Q: A phenylalanine sits amid a hydrophobic helical face of the Carrier domain-containing protein from Mycoplasma nasistruthionis, and a 77-residue minibinder is modelled against it.

The target is: MEIYILTMKSLVTNIYKSILNTNIKKIIRKKFTTLFLRLLYNYNMEERKLIIINELKRLSKKTNISEDDIIRDLGVDSLDLAELLFEAEERFGVSISDDQLRDVKTVKDIISMFTN

The starting binder is: PPPGSPEGARARVLLVHEITVLIIAIDKGEDEPGDFERAEALIERLRRVAINRLERELYEAFKEMLAYVKEKRRAAA

The predicted pose of the binder on its target:
Amino acid sequence: MEIYILTMKSLVTNIYKSILNTNIKKIIRKKFTTLFLRLLYNYNMEERKLIIINELKRLSKKTNISEDDIIRDLGVDSLDLAELLFEAEERFGVSISDDQLRDVKTVKDIISMFTN
Amino acid sequence: PPPGSPEGARARVLLVHEITVLIIAIDKGEDEPGDFERAEALIERLRRVAINRLERELYEAFKEMLAYVKEKRRAAA
């Protein structure tokens, strides 16, 4: 998964650079710029998901985690979870509301906080 | 490969790459006989395999780019 994401980001970047170096109409280049930036954004969000899942694996001592898993059942204590969320908030530049924190139940809930 | 899988996504991005390289070669006059028709076929393949709005927008953008390159080549002839 990690190698796949890095490969896709590199490929999209190289395609974008190739188009930027063309003598093609500026409005067409701008359309491709927007589309490729959206592609890169999507792969960046997939990368965030992977980072969160790997941290949950580390804290829970589990090798497999599903998005449907209930956080409480993973055996992750509340202090470790709070630290994970705080560090992710700073790392990804996302502000989490008190309502979101209160409503967290599943792995998917955490992932959704950082991958809109 | 399944359309929603990582393998399917990779195949579609590789297709996007192949279209890009071909259109750039045509624009530079470095194409071979039949490359214009091949570019049209690859772009049509993108239309058929696209599974989301972004990929459909890429299809439309490539149609526009190929049309532009074709006219640019004709005007320079």

How are its variants judged?

A: Everything said here about structures and binding comes from computed predictions, not measurements. Each variant is compared with its parent, the best design so far.

Q: What does V16→S + E64→L do to the binder?

A: V16 in helix 1 touches target I15 and F36; E64 in helix 3 meets target I28 and salt-bridges K31. The variant is far inferior by the score, with no reliable placement. Losing either the hydrophobic contact or the charge pair could be responsible.

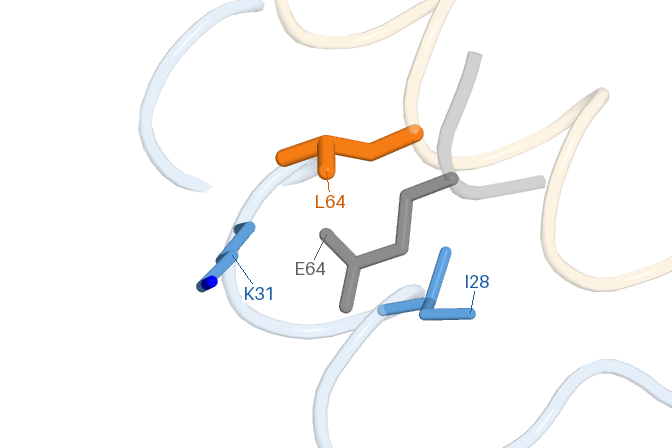
E64→L beside target I28 and K31, with the old side chain gray, the new one orange and target residues blue. Each close-up shows one of several predicted models, with close polar atoms joined by dashes; some don't hold up in repeat predictions, and the text doesn't count them.

Q: And D27→N + L54→A + L58→F?

A: D27 grazes target N23 and I24, L54 lies against target L35, R38 and L39, and L58 against target F32, L35 and F36. By the score, this is far inferior. N27 hydrogen-bonds to the target's N23 backbone and F58 adds L39, but A54 keeps only R38. Lost leucine packing may outweigh the gains.

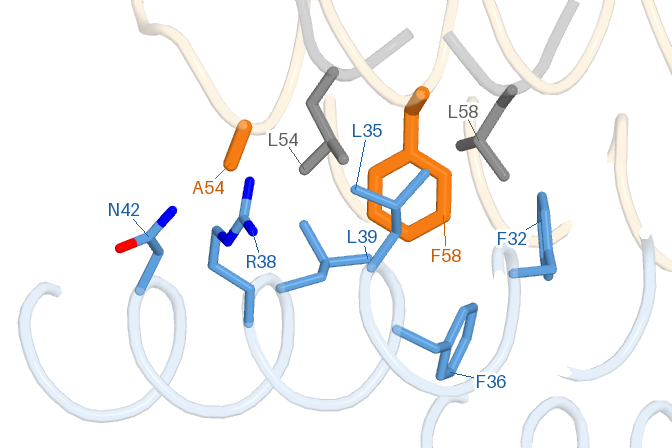
L58→F + L54→A with target F32, L35, F36, R38 and L39.

Q: What about V13→W + A61→D + K72→F?

A: V13 contacts target M8 and L11, A61 touches target F32, and K72 hydrogen-bonds to the target's N23 backbone. The result is far inferior, and its position is uncertain. A carboxylate beside the nonpolar F32 is one plausible cost.

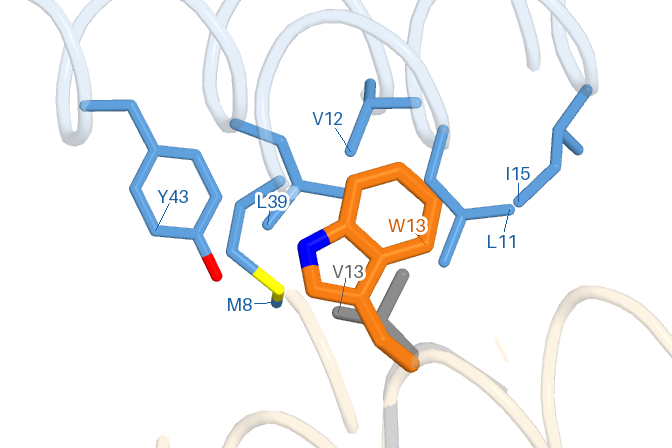
V13→W, overlaid on the parent's pose, near target M8, L11 and L39.

Q: How does H17→L + R45→E fare?

A: H17 rests on target L11 and I15, while R45 in helix 2 makes no lasting contact. Superior by the score, this variant becomes the parent. L17 meets target M8 and F36, and helix 1 shifts its contacts toward target L39 and Y43. Leucine probably suits this oily surface better than polar histidine, though neither substitution is tested alone.

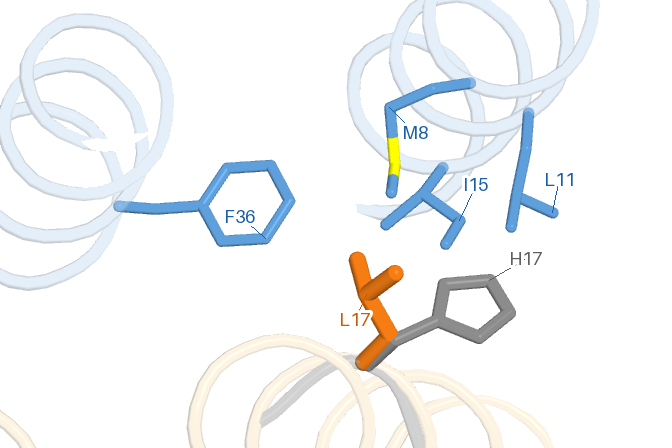
H17→L, with the old binder overlaid on the new pose, among target M8, L11, I15 and F36.

Q: What happens with R10→Y + D27→L?

A: R10 now touches target Y4 and Y43, hydrogen-bonding to Y4; D27 touches target T22 and N23, bonding to the N23 backbone. The pair proves far inferior, with no dependable pose. Those hydrogen bonds may help locate both ends of helix 1.

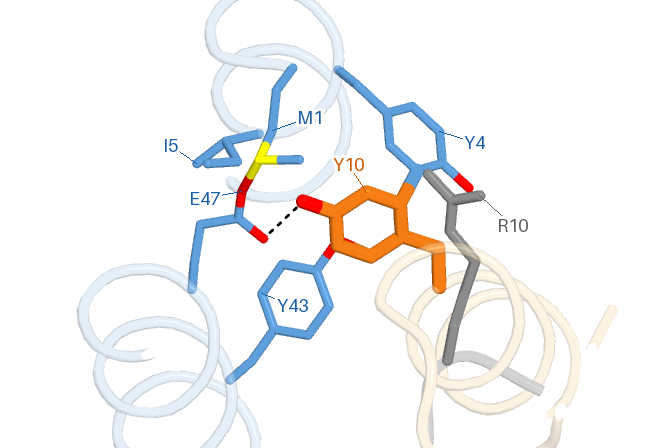
R10→Y near target Y4 and Y43.

Q: And A9→Q + F62→M?

A: A9 only brushes target Y43, and F62 lies on target F32. The score is about level, so the parent stays. Q9 reaches target Y43 and E46, and M62 keeps F32, but the added contacts bring no evident benefit.

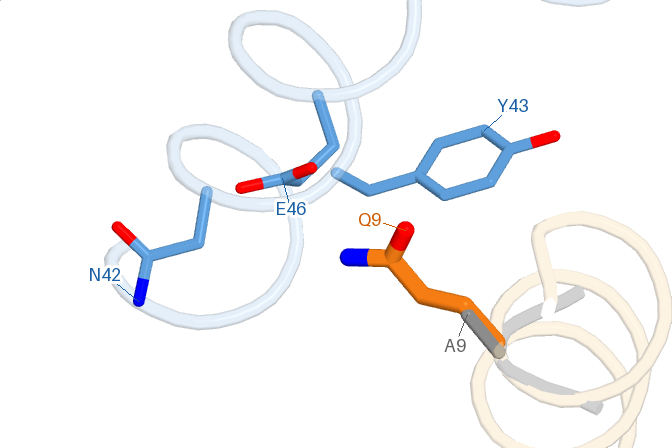
A9→Q beside target N42, Y43 and E46.

Q: What of T20→M + I24→P + L58→N?

A: T20 contacts target I15, I19 and F32; binder I24 meets target S18, I19 and T22; L58 covers target F32, L35 and L39. This variant is far inferior and cannot be placed with confidence. Proline may disrupt helix 1, and asparagine brings a polar group to a hydrophobic patch.

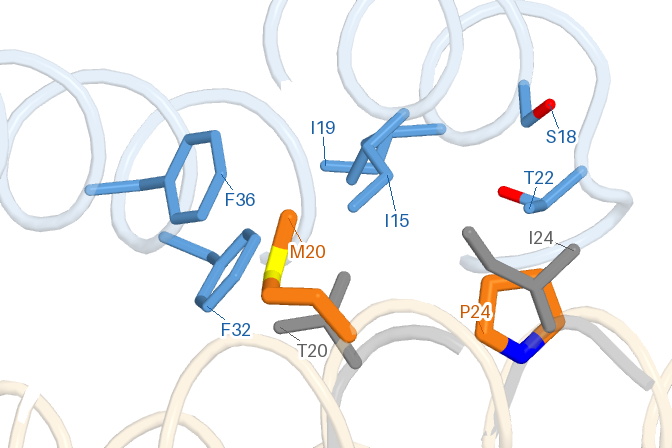
T20→M + I24→P, overlaid on the parent's pose, near target I15, S18, I19 and F32.

Q: How about R10→A + V13→I + E57→L?

A: R10 engages target Y4 and Y43, V13 target L39 and Y43, and E57 target L35. The score marks it far inferior, and no trustworthy pose emerges. Losing arginine's hydrogen bond is one possible cause.

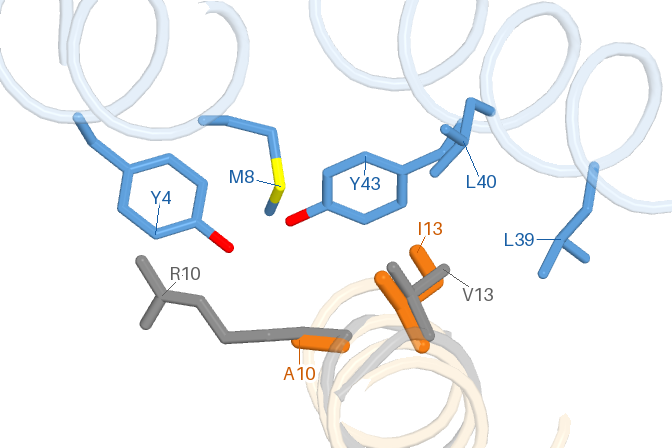
V13→I + R10→A, overlaid on the parent's pose, near target Y4, L39 and Y43.

Q: And A9→R + V13→F + A76→R?

A: A9 skims target Y43, V13 sits on target L39 and Y43, and A76 has no regular partner. This combination is superior by the score and is carried forward. R9 lies against target Y43 and salt-bridges E46, F13 spans target V12, L39, L40 and Y43, and R76 just grazes target N23. Fuller hydrophobic packing and the charge pair may both help, but their shares are unknown.

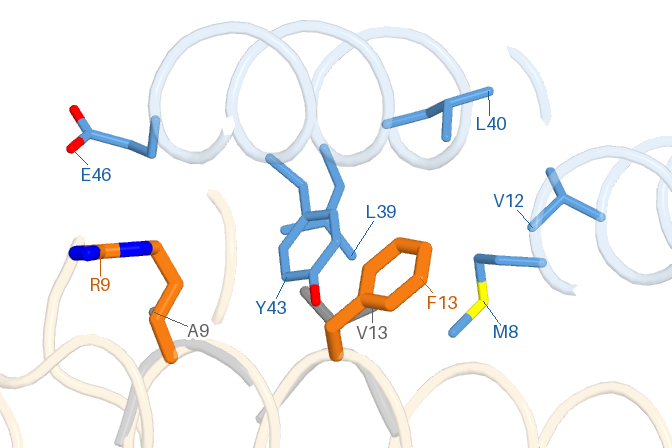
V13→F + A9→R with target V12, L39, L40, Y43 and E46.

Q: What does R10→L + I24→H + D27→N do?

A: R10 bonds to target Y4, binder I24 touches target S18 and I19, and D27 bonds to the target's N23 backbone. The outcome is far inferior, with the binding geometry unresolved. Again R10 is replaced, although histidine against target I19 could also be costly.

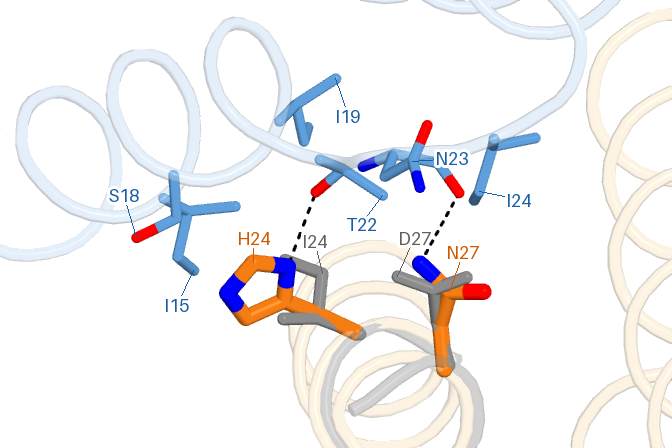
I24→H + D27→N near target S18, I19, T22 and N23.

Q: What about R9→L + D27→E + E57→M?

A: R9 meets target Y43 and E46, D27 target T22 and N23, and E57 target L35. By the score, the variant is inferior. Those partners remain, with L9 adding target E47 and E27 adding target I24. The missing salt bridge to E46 is a likely cost.

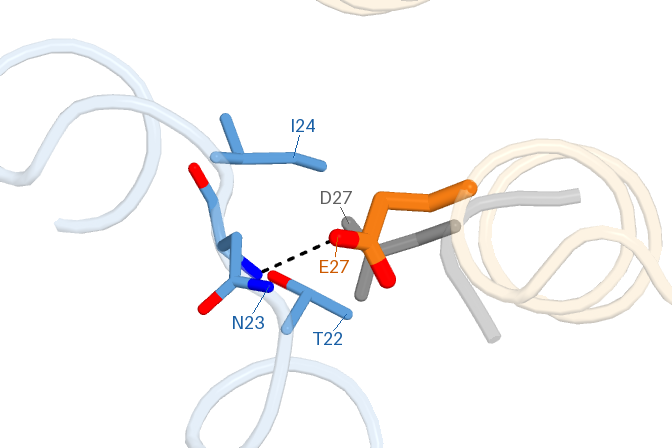
D27→E beside target T22, N23 and I24.

Q: How does F13→W + L14→V + F62→V compare?

A: F13 nestles among target V12, L39, L40 and Y43, L14 hardly reaches target M8, and F62 touches target F32. It comes out inferior. W13 adds target F36, V14 has no steady partner, and V62 keeps F32, while binder R9 leaves target Y43. Tryptophan may crowd the site, or the valines may weaken their helices.

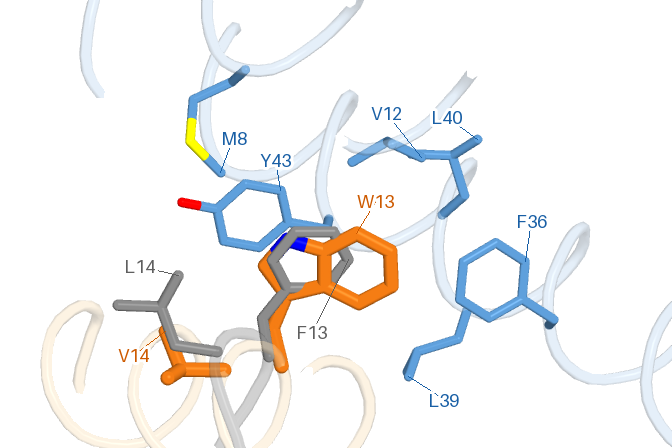
F13→W + L14→V among target M8, V12, F36, L39, L40 and Y43.

Q: And F13→Q + L58→M?

A: F13 has those same partners, and L58 lies on target F32, L35 and L39. This one is far inferior by the score. M58 adds target F36, but Q13 retains only target L40, suggesting that a polar amide cannot replace the ring's packing.

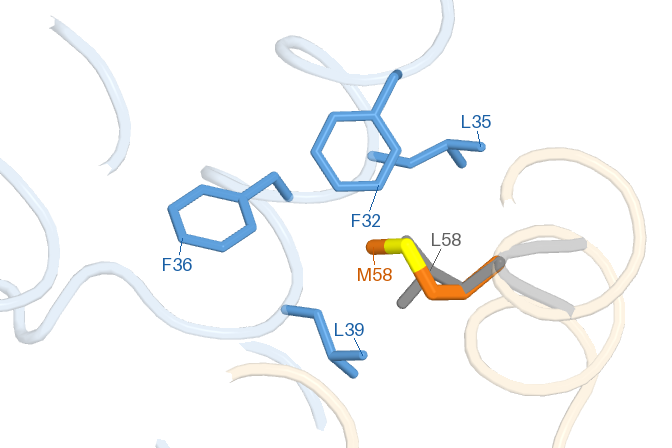
L58→M, with the old binder overlaid on the new pose, near target F32, L35, F36 and L39.

Q: What of P6→I + D27→E?

A: P6 touches target L50, and D27 target T22 and N23. The score rates the variant inferior. I6 keeps L50 and E27 adds target I24, while binder R9 loses target Y43. These small changes offer no clear explanation.

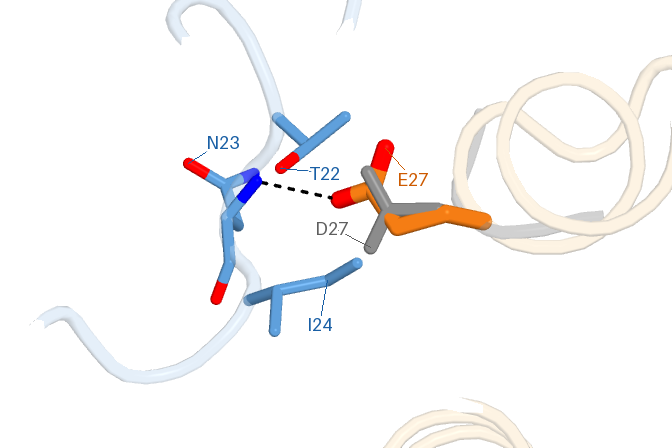
D27→E with target T22, N23 and I24.

Q: How about D27→E + E57→D + L58→M?

A: D27 meets the target's T22 and N23, E57 its L35, and L58 its F32, L35 and L39. The variant roughly ties with the parent, which stays. These contacts persist, with E27 adding target I24 and M58 adding target F36. That tolerance points toward F13→Q and P6→I as the costly substitutions in the previous two variants.

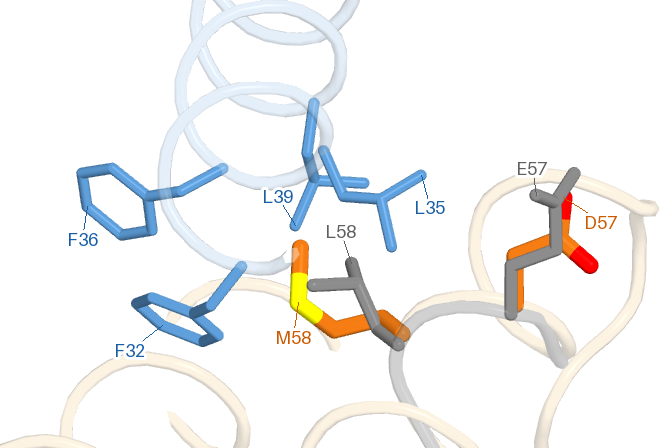
L58→M + E57→D against target F32, L35, F36 and L39.

Q: And E57→D + Y68→F?

A: E57 touches target L35, and Y68 rests on target I24, K25 and I28. The score is essentially unchanged, and the parent is kept. Both new residues hold the same partners, so the tyrosine hydroxyl seems dispensable.

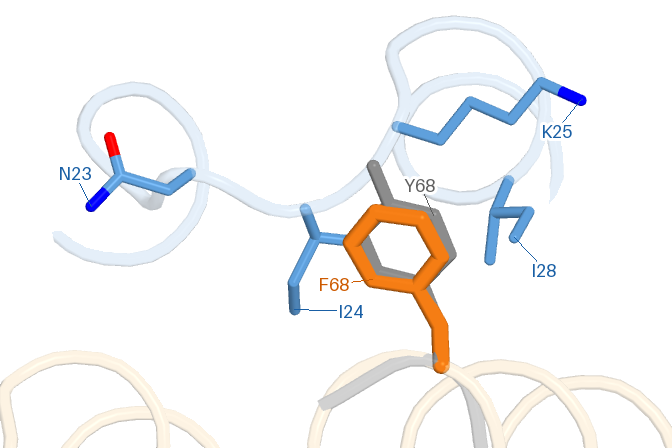
Y68→F beside target I24, K25 and I28.

Q: What happens with E57→W + L58→I?

A: Both old residues touch target L35, and L58 also meets target F32 and L39. Far inferior by the score, the variant has no convincing pose. Bulky tryptophan or beta-branched isoleucine may upset how helix 3 seats.

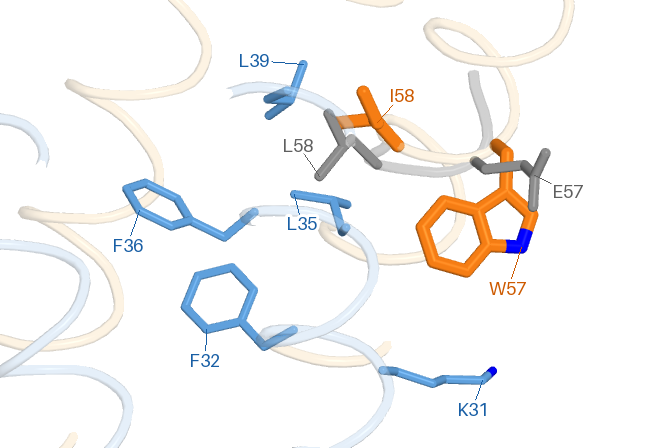
L58→I + E57→W near target K31, F32, L35 and L39.

Q: What about F62→L + K72→R?

A: F62 contacts target F32, and K72 now only brushes target N23. The two designs are comparable by the score, so the parent remains. L62 keeps F32 and R72 settles against N23, suggesting that position 62 needs no aromatic ring.

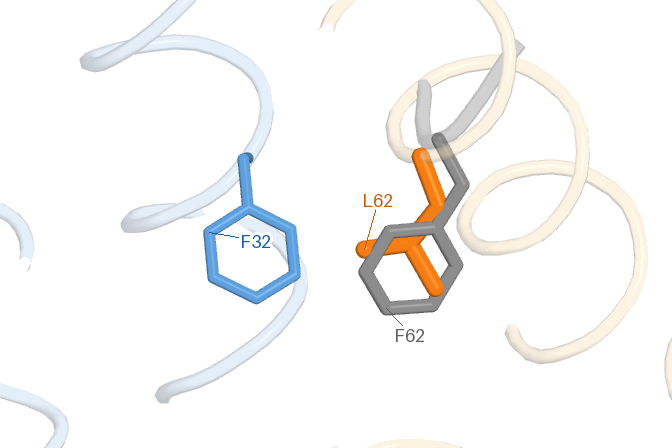
F62→L beside target F32.

Q: Which design is best overall?

A: It carries H17→L + R45→E + A9→R + V13→F + A76→R, is superior to the start by the score, and has a confidently predicted interface.

Its sequence is: PPPGSPEGRRARFLLVLEITVLIIAIDKGEDEPGDFERAEALIEELRRVAINRLERELYEAFKEMLAYVKEKRRARA

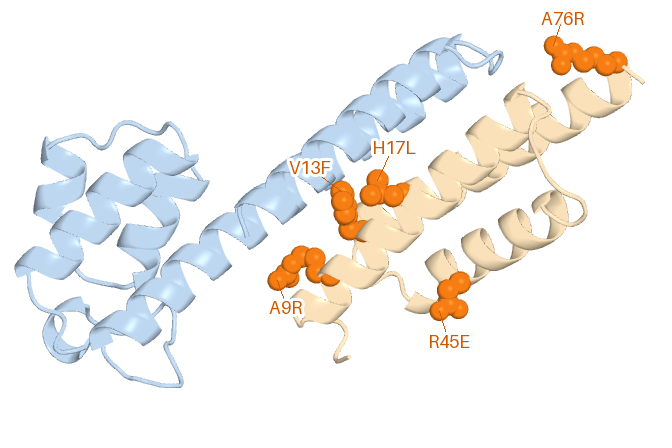
The whole final complex, with the target pale blue, the binder pale orange and side chains that differ from the start as orange spheres.

Q: What does this target want from a binder?

A: The predictions favor a hydrophobic center with polar contacts at its edges. On helix 1, that means phenylalanine at 13 against target V12, L39, L40 and Y43, leucine at 17 against target V12, I15 and F36, and keeping V16, T20 and I24. On helix 3, L54, leucine or methionine at 58, and nonpolar residues at 62 and 65 cover the patch around target F32 and L35, while a ring at 68 meets target I24, K25 and I28.

At the edges, they favor R9 paired with target E46, R10 bonded to target Y4, an acidic residue at 27 by the target's N23 backbone, and E64 paired with target K31. They argue against polar residues in place of central hydrophobic ones, proline within helix 1, and replacing R10 or shortening L54. Because substitutions come in groups, these preferences are inferences, and extra contacts alone do not ensure better predicted binding.